Side-chain changes in a minibinder against ribosomal protein bL9

The target is the large ribosomal subunit protein bL9 from Actinomycetota: MKVILKRDVDNLGEAGDVVDVANGYGNNYLVPRGLAMRATKGALADAEAMQRSRQRRAERSRAAAEEQQAELERAPVVLTANADDEGTLYGSVGVTQVAKGISEQLGAKVEKKRIRLDRPIKETGVHDVPVQLHADVVATVRVEIAPA

The starting binder has 94 residues: MSYREVLEEIRRASDDPRVQRLVEEHAAAVDAAMAGEYPSVEELQQKLLARSGEFSSRIFQLVKADPALERRFKRLMTAYLRALVRDMKRAQAQ

This is the structural model for those sequences.
Amino acid sequence: MKVILKRDVDNLGEAGDVVDVANGYGNNYLVPRGLAMRATKGALADAEAMQRSRQRRAERSRAAAEEQQAELERAPVVLTANADDEGTLYGSVGVTQVAKGISEQLGAKVEKKRIRLDRPIKETGVHDVPVQLHADVVATVRVEIAPA
Amino acid sequence: MSYREVLEEIRRASDDPRVQRLVEEHAAAVDAAMAGEYPSVEELQQKLLARSGEFSSRIFQLVKADPALERRFKRLMTAYLRALVRDMKRAQAQ
């Protein structure tokens, strides 16, 4: 039998999904517990339309994140900082400086919380800084720090 | 090492003709910039660092499929940036 899930059910599907289940499982467990409803012809058509709409929204959100990834990866962010002769910074470069560089040099605005910098950068050179744009999309911003 | 010596190390690190052409073009652009006139050392430095960013972006696009080569180029670019700024400042102090 086909049923429409009203809630997320582990190992079966998410709320709104149309799934094919054994008649006993549907009639004696899922429907009586409010976890699913019987798929009438009209309910099935509505559920399928909602499912397509959710998929299209997720695809657009991912596509937008992929476009932002391309913008963030088109060129490095080049910063200067005071450093010793061995390339160790007297201070550091953190998410605030990276976000500012992204805004000024790449023309993109990225929330600091999306910038995955485990520790402030304390050395000159080339550093790859992950930026979480979407669950499945991570941009790698190349940050080049030259001595001042 | 001078910035030119480091650029030669970058050129030799890959047999890809596209990498070698980028190094040659970048070296020529840096030499031309170093010979030019600028209102200040800071303006020359900004120009050199911007060119270095364009150069590194193109290089890393070409080598990104080879993790060992990418790591080597990160180290070489780090050495290059230090040498470039040092050599630029020494040339301008004269």

The site is built on the target's strands, with Val78, Val126 and Ala146 offering nonpolar surface and Asp128, Arg142 and Glu144 offering charge. Around them lie a helix ending near Arg74, the loop containing Gly125, and the chain's tail, Pro147 and Ala148. The binder meets this surface with its third and fourth helices.

Nothing here has been measured: every structure and every outcome is a computer prediction. We compare each mutant with the parent sequence, meaning the best design up to that point, and mutations always refer to the binder.

1. With Ser56Tyr + Ser57Asp in place, predicted binding stays about level. In the parent, these helix 3 serines hydrogen-bond to the target's Glu144 and Arg74 backbone, respectively. Now the tyrosine rests on the target's Gly125, while the aspartate touches its Val126 and forms a salt bridge with its Arg142. The binder sits in a different pose, apparently trading one set of contacts for a comparable one. We keep the parent.

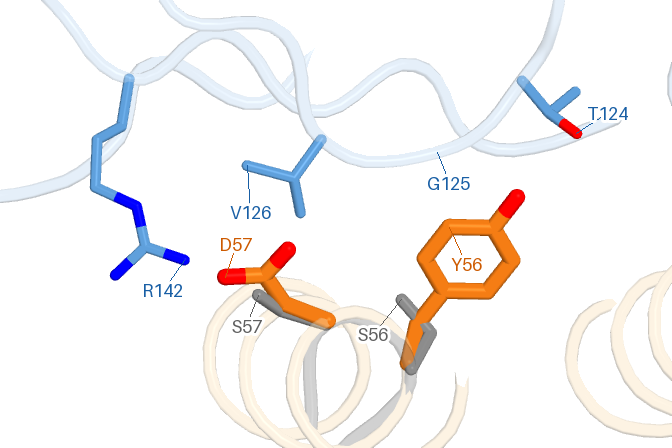
Ser56Tyr + Ser57Asp near the target's Gly125, Val126 and Arg142, with the old binder laid onto the new pose, old side chains gray, new ones orange and target residues blue. In every panel, a dashed line is a polar contact in that particular model; the text follows the consensus of the predictions, so the two can differ.

2. Leu49Phe + Glu70Asp is predicted to weaken binding. Leu49, on helix 3, lies against the target's Val78 and Ala146. Glu70, on helix 4, pairs with the target's Arg142, though close to the like charge of its Asp128. The mutant has no reliable placement, so we cannot tell whether the bulkier ring or the shorter acid is responsible. The parent stands.

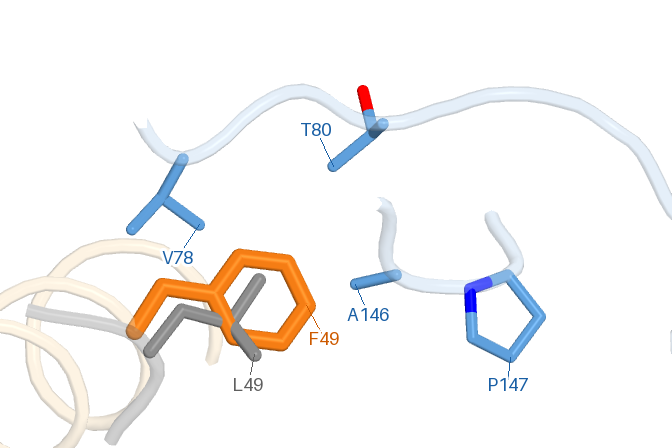
Leu49Phe beside the target's Val78, Thr80, Ala146 and Pro147.

3. The next mutant, Ser52Leu, is predicted to enhance affinity. This helix 3 position only grazes the target's Glu144, before and after, so direct contact does not explain the gain. Leucine favors helices more than serine does, and may steady this one. Elsewhere, the binder's Gln45 gains a hydrogen bond to the target's Pro147 backbone, and its Met77 and Leu81 settle onto the target's Val126 and Ile145. The binder's Lys74 also escapes the like charge of the target's Arg142. This becomes the parent sequence.

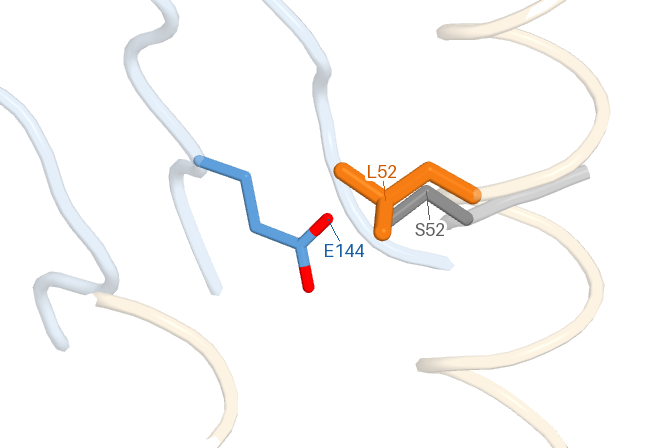
Ser52Leu and the target's Glu144.

4. With Met77Tyr + Val85Phe, both on helix 4, predicted binding falls. Tyrosine keeps methionine's contact with the target's Val126 and adds a hydrogen bond to its Glu144. Phenylalanine covers the target's Pro147, as valine does, and reaches its Ala146. But helix 3 pays: Gln45 and Ser57 lose their hydrogen bonds to the target's backbone, and Leu49 leaves the target's Ala146 while picking up its Thr80. The added bulk may displace the neighboring helix. We keep neither mutation.

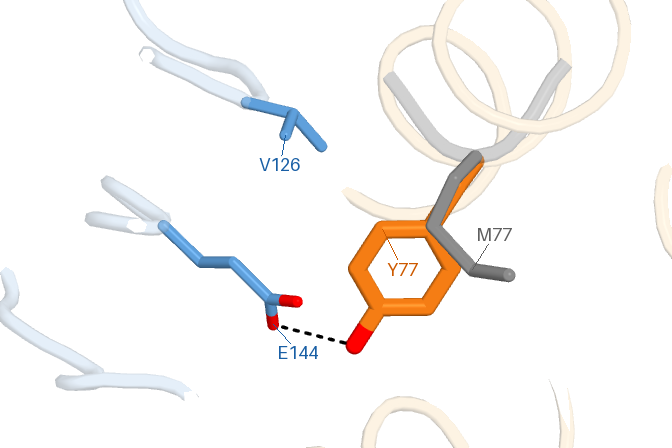
Met77Tyr next to the target's Val126 and Glu144.

5. Leu49Phe + Glu70Asp, now on the Leu52 parent, is predicted to weaken binding. This time we have a pose to read. The ring retains the target's Ala146 but exchanges its Val78 for Thr80. Asp70 forms a salt bridge with the target's Arg142, where this parent's Glu70 has no stable partner. However, the binder's Gln45 and Ser57 lose their backbone partners, and its Met77 leaves the target's Val126. The new ion pair seems not to cover those losses, and the parent stays.

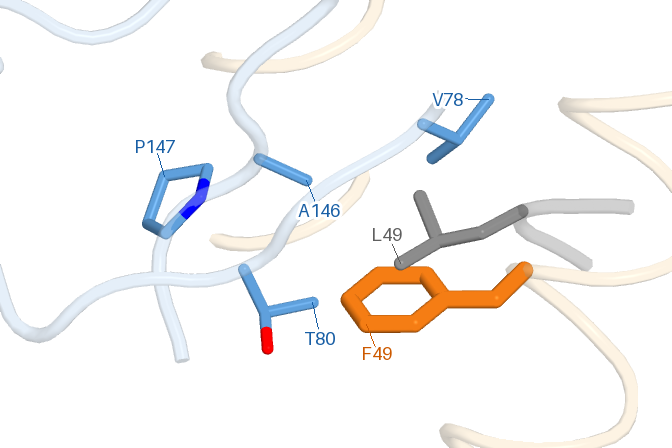
Leu49Phe among the target's Val78, Thr80, Ala146 and Pro147.

6. Glu70Arg + Met77Lys comes out as strongly affinity-reducing in the prediction. No dependable pose emerges. Position 70 starts without a lasting contact, whereas Met77 covers the target's Val126. Both mutations bring positive charge toward the target's Arg142, and lysine is a poor partner for a valine, so either could do harm. Both are dropped.

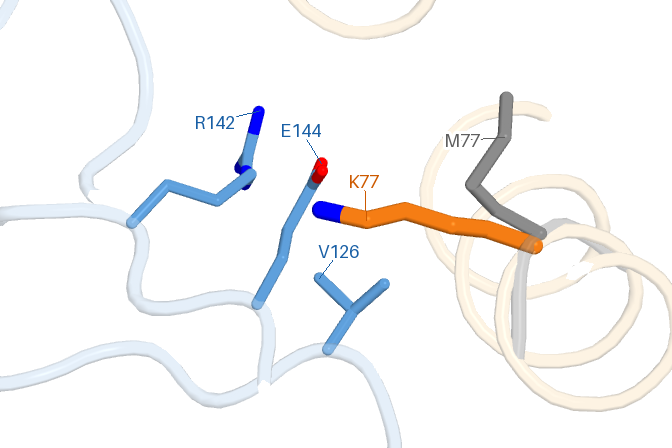
Met77Lys near the target's Val126, Arg142 and Glu144, with the mutant laid onto the parent's pose.

7. With Glu70Ile + Met77Ile in place, computed binding holds roughly steady. Ile70, like the glutamate, makes no persistent contact. Ile77 takes over methionine's place on the target's Val126, one nonpolar chain for another, although the binder's Gln45 loses its hydrogen bond. So an acid at 70 appears dispensable in this setting. The parent is unchanged.

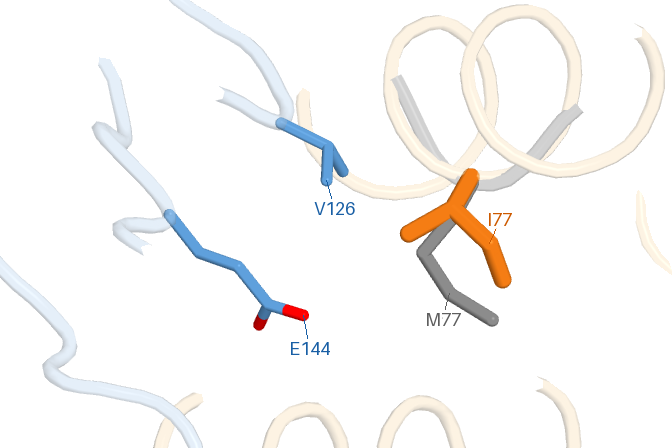
Met77Ile with the target's Val126 and Glu144.

8. Glu70Lys + Arg82Gln is predicted to weaken binding sharply. In this parent, Arg82 on helix 4 hydrogen-bonds to both the backbone and side chain of the target's Thr124. The shorter, neutral glutamine keeps only the side-chain bond. Lys70, replacing an unpaired glutamate, merely brushes the target's Asp128. The lost backbone bond may matter, but we cannot separate it from the charge reversal. We discard the pair.

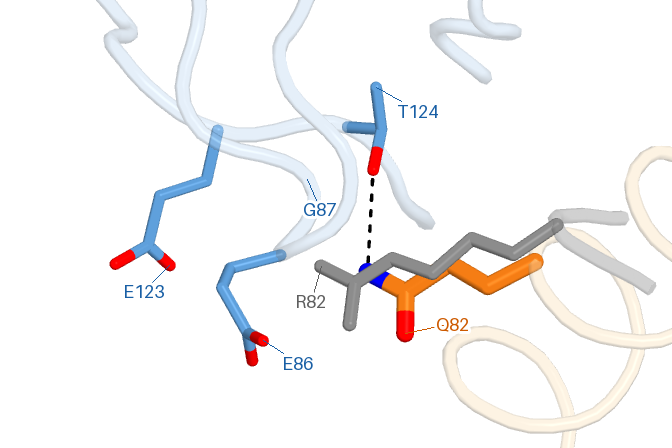
Arg82Gln near the target's Glu86, Gly87, Glu123 and Thr124.

9. Glu70Val + Arg82Tyr also ranks as strongly affinity-reducing in the prediction. The binder cannot be placed with confidence. Position 70 has no steady contact to lose and tolerates isoleucine in mutant 7, which points suspicion toward 82. A rigid tyrosine probably cannot reproduce arginine's hydrogen bonds to the target's Thr124. The parent remains.

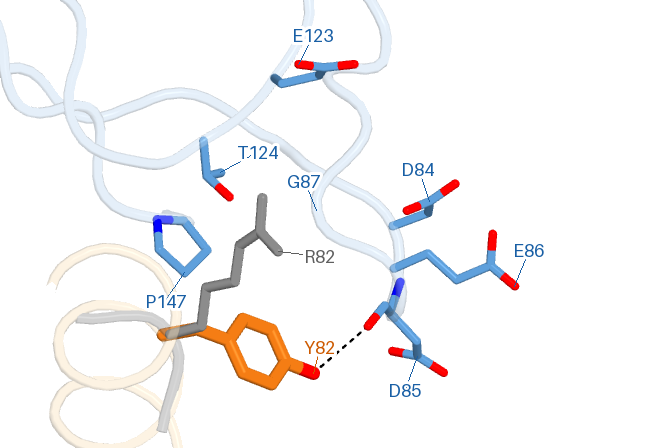
Arg82Tyr by the target's Glu86, Glu123, Thr124 and Pro147.

10. With Arg82Asn + Lys89Tyr in place, predicted binding falls steeply. Asparagine holds the side chain of the target's Thr124 but lets go of its backbone. Farther along helix 4, Lys89 gives up a hydrogen bond to the backbone of the target's Ala148, and tyrosine simply leans on that residue. Long, positive hydrogen-bond donors seem to suit both spots, though neither is tested alone. Both original residues stay.

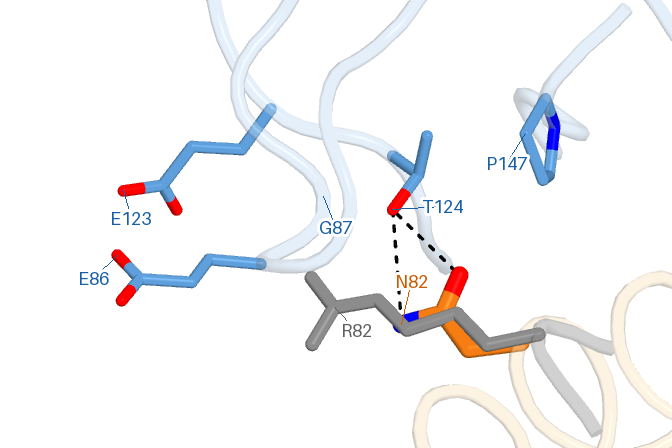
Arg82Asn with the target's Glu86, Glu123, Thr124 and Pro147.

11. Ser57Ala + Phe60Leu is expected to weaken binding greatly. Alanine removes the hydroxyl that bonds to the target's Arg74 backbone. Leucine removes the helix 3 ring lying against the target's Arg142, and aromatic faces make good partners for arginine. That loss is a plausible cause, but with no trustworthy pose and two changes, it remains a guess. We stay with the parent.

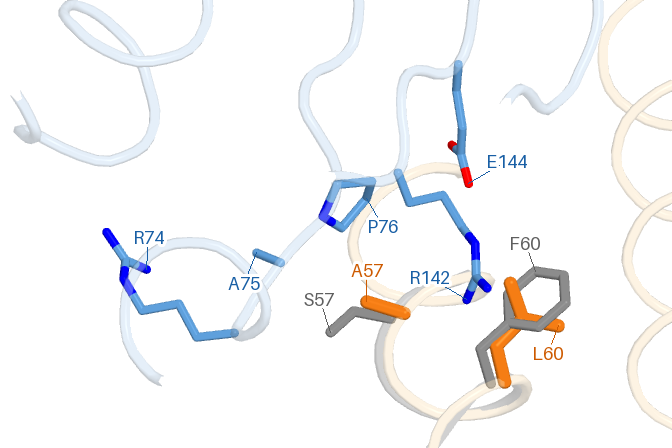
Ser57Ala + Phe60Leu near the target's Arg74, Pro76, Arg142 and Glu144, with the mutant laid onto the parent's pose.

12. Ser57Asn + Met77Ile is classed as affinity-enhancing in the prediction. Asparagine preserves serine's hydrogen bond to the target's Arg74 backbone and also reaches its Pro76. Isoleucine maintains methionine's contact with the target's Val126. The added proline contact may help, but isoleucine has only been tested with a partner mutation, so the credit stays shared. Both go into the new parent sequence.

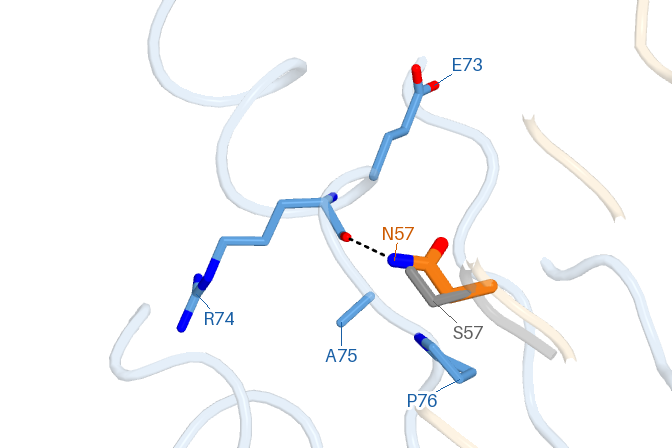
Ser57Asn beside the target's Glu73, Arg74, Ala75 and Pro76.

13. With Leu49Asn + Asn57Tyr in place, modelled binding drops a long way. There is no convincing pose. A polar amide replaces the leucine on the target's nonpolar Val78 and Ala146, and a large ring replaces the asparagine fitted against its Arg74 and Pro76. Lost hydrophobic contact and crowding are both possible causes. Neither mutation is kept.

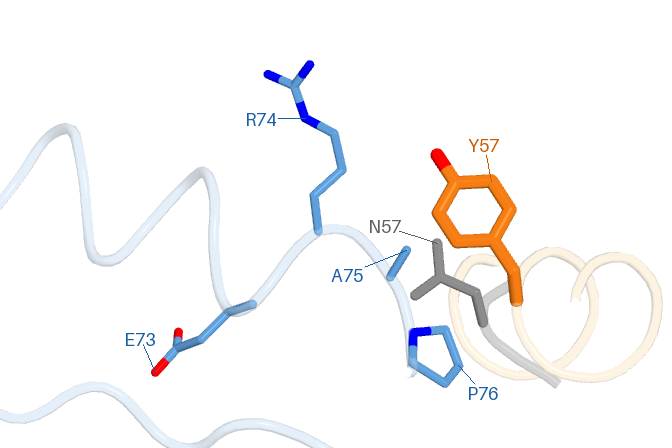
Asn57Tyr near the target's Glu73, Arg74, Ala75 and Pro76.

14. Gln45Asn + Lys89Val is predicted to weaken binding severely. In the parent, Gln45 on helix 3 and Lys89 on helix 4 hydrogen-bond to the backbone of the target's Pro147 and Ala148, respectively. Asparagine may be too short, and valine's side chain cannot donate a hydrogen bond. The binder has no settled placement, perhaps because it releases the target's tail. The parent holds.

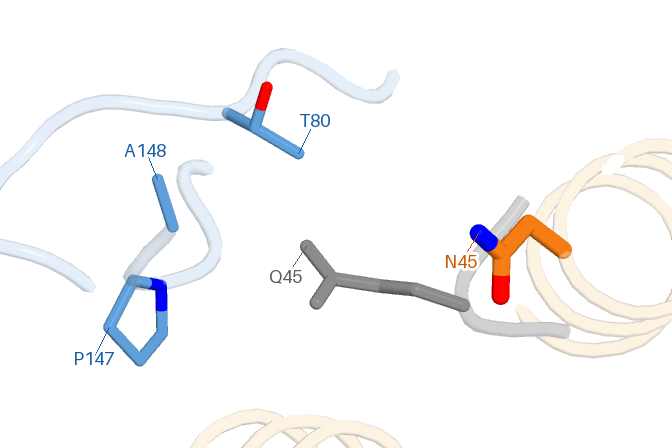
Gln45Asn with the target's Thr80, Pro147 and Ala148.

15. For Leu49Phe + Glu70Leu, the prediction is strongly affinity-reducing. Again the pose is unresolved. In the current parent, Glu70 has regained its salt bridge with the target's Arg142, which leucine cannot make. Phenylalanine may also fit the target's Val78 and Ala146 less well than Leu49 does: every mutant containing it fares worse, though always alongside a change at 70. We keep the parent.

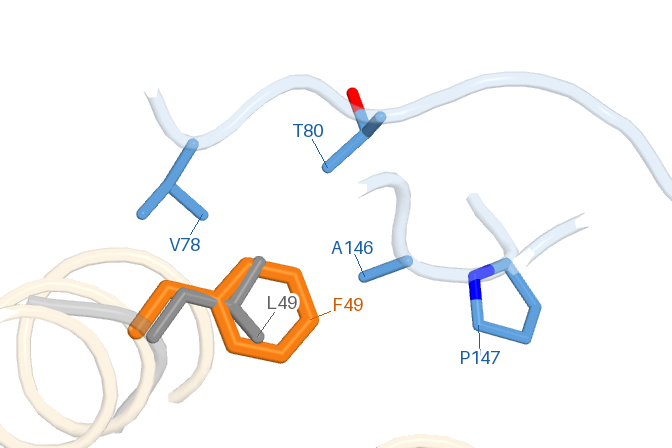
Leu49Phe near the target's Val78, Thr80, Ala146 and Pro147, with the mutant laid onto the parent's pose.

16. With Asn57Ser + Phe60Trp in place, predicted binding rises. Phenylalanine contacts the target's Arg142; tryptophan spreads across its Pro76, Val126 and Arg142 and hydrogen-bonds to its Glu144. The indole offers both a broad face and an NH donor, a good match for this mixed surface. Ser57 retains the target's Pro76 but loses the Arg74 backbone bond. The binder's Lys74 gains contact with the target's Val126, despite nearing its positive Arg142. Tryptophan is the likelier contributor, though it is not tested alone. We carry both forward.

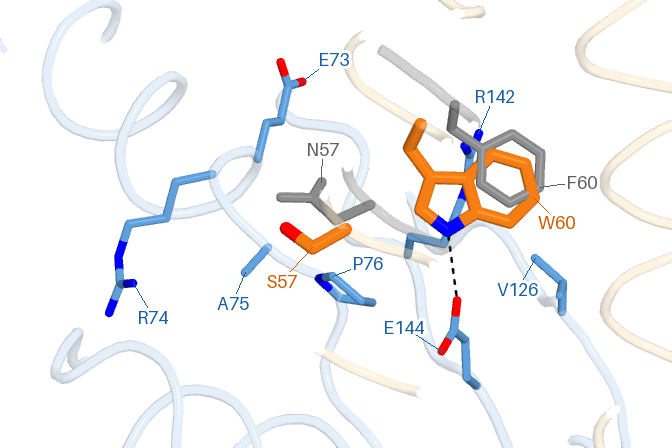
Asn57Ser + Phe60Trp among the target's Arg74, Pro76, Val126, Arg142 and Glu144.

That mutant is the best design overall. It carries Ser52Leu + Phe60Trp + Met77Ile relative to the start, has a confidently modelled interface, and is predicted to bind far better: MSYREVLEEIRRASDDPRVQRLVEEHAAAVDAAMAGEYPSVEELQQKLLARLGEFSSRIWQLVKADPALERRFKRLITAYLRALVRDMKRAQAQ

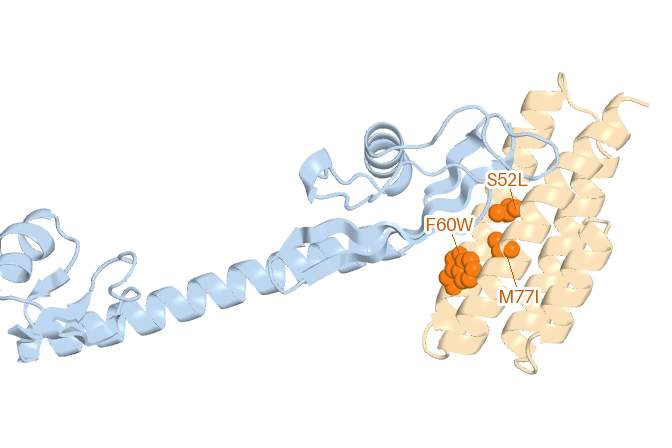
The whole final complex, with the target pale blue, the binder pale orange and side chains that differ from the start as orange spheres.

So what does this target want? At the center, the predictions favor tryptophan at binder position 60, spanning the target's Pro76, Val126, Arg142 and Glu144. Around it they favor aliphatic side chains: the binder's Ile77 on the target's Val126, Leu49 on Ala146, Leu81 on Ile145 and Val85 on Pro147. Leucine is also preferred to serine at binder position 52, probably for indirect reasons.

They also favor donors that reach the target's backbone: the binder's Gln45 to the target's Pro147, Thr78 to Val126, Arg82 to Thr124 and Lys89 to Ala148. Small polar residues suit binder positions 56 and 57 in this pose. The binder's Lys74 and Glu70 pair with the target's Asp128 and Arg142, respectively, although the latter bridge comes and goes.

The predictions discourage shortening or replacing the donors at binder positions 45, 82 and 89, shrinking 60, putting positive charge at 70 or 77, and making 49 polar or aromatic. Rings at 77 and 85 together also fare poorly. These warnings all come from paired mutations, so each is provisional. Finally, judge a new contact by the whole interface, because a local gain can come with lost hydrogen bonds a helix away.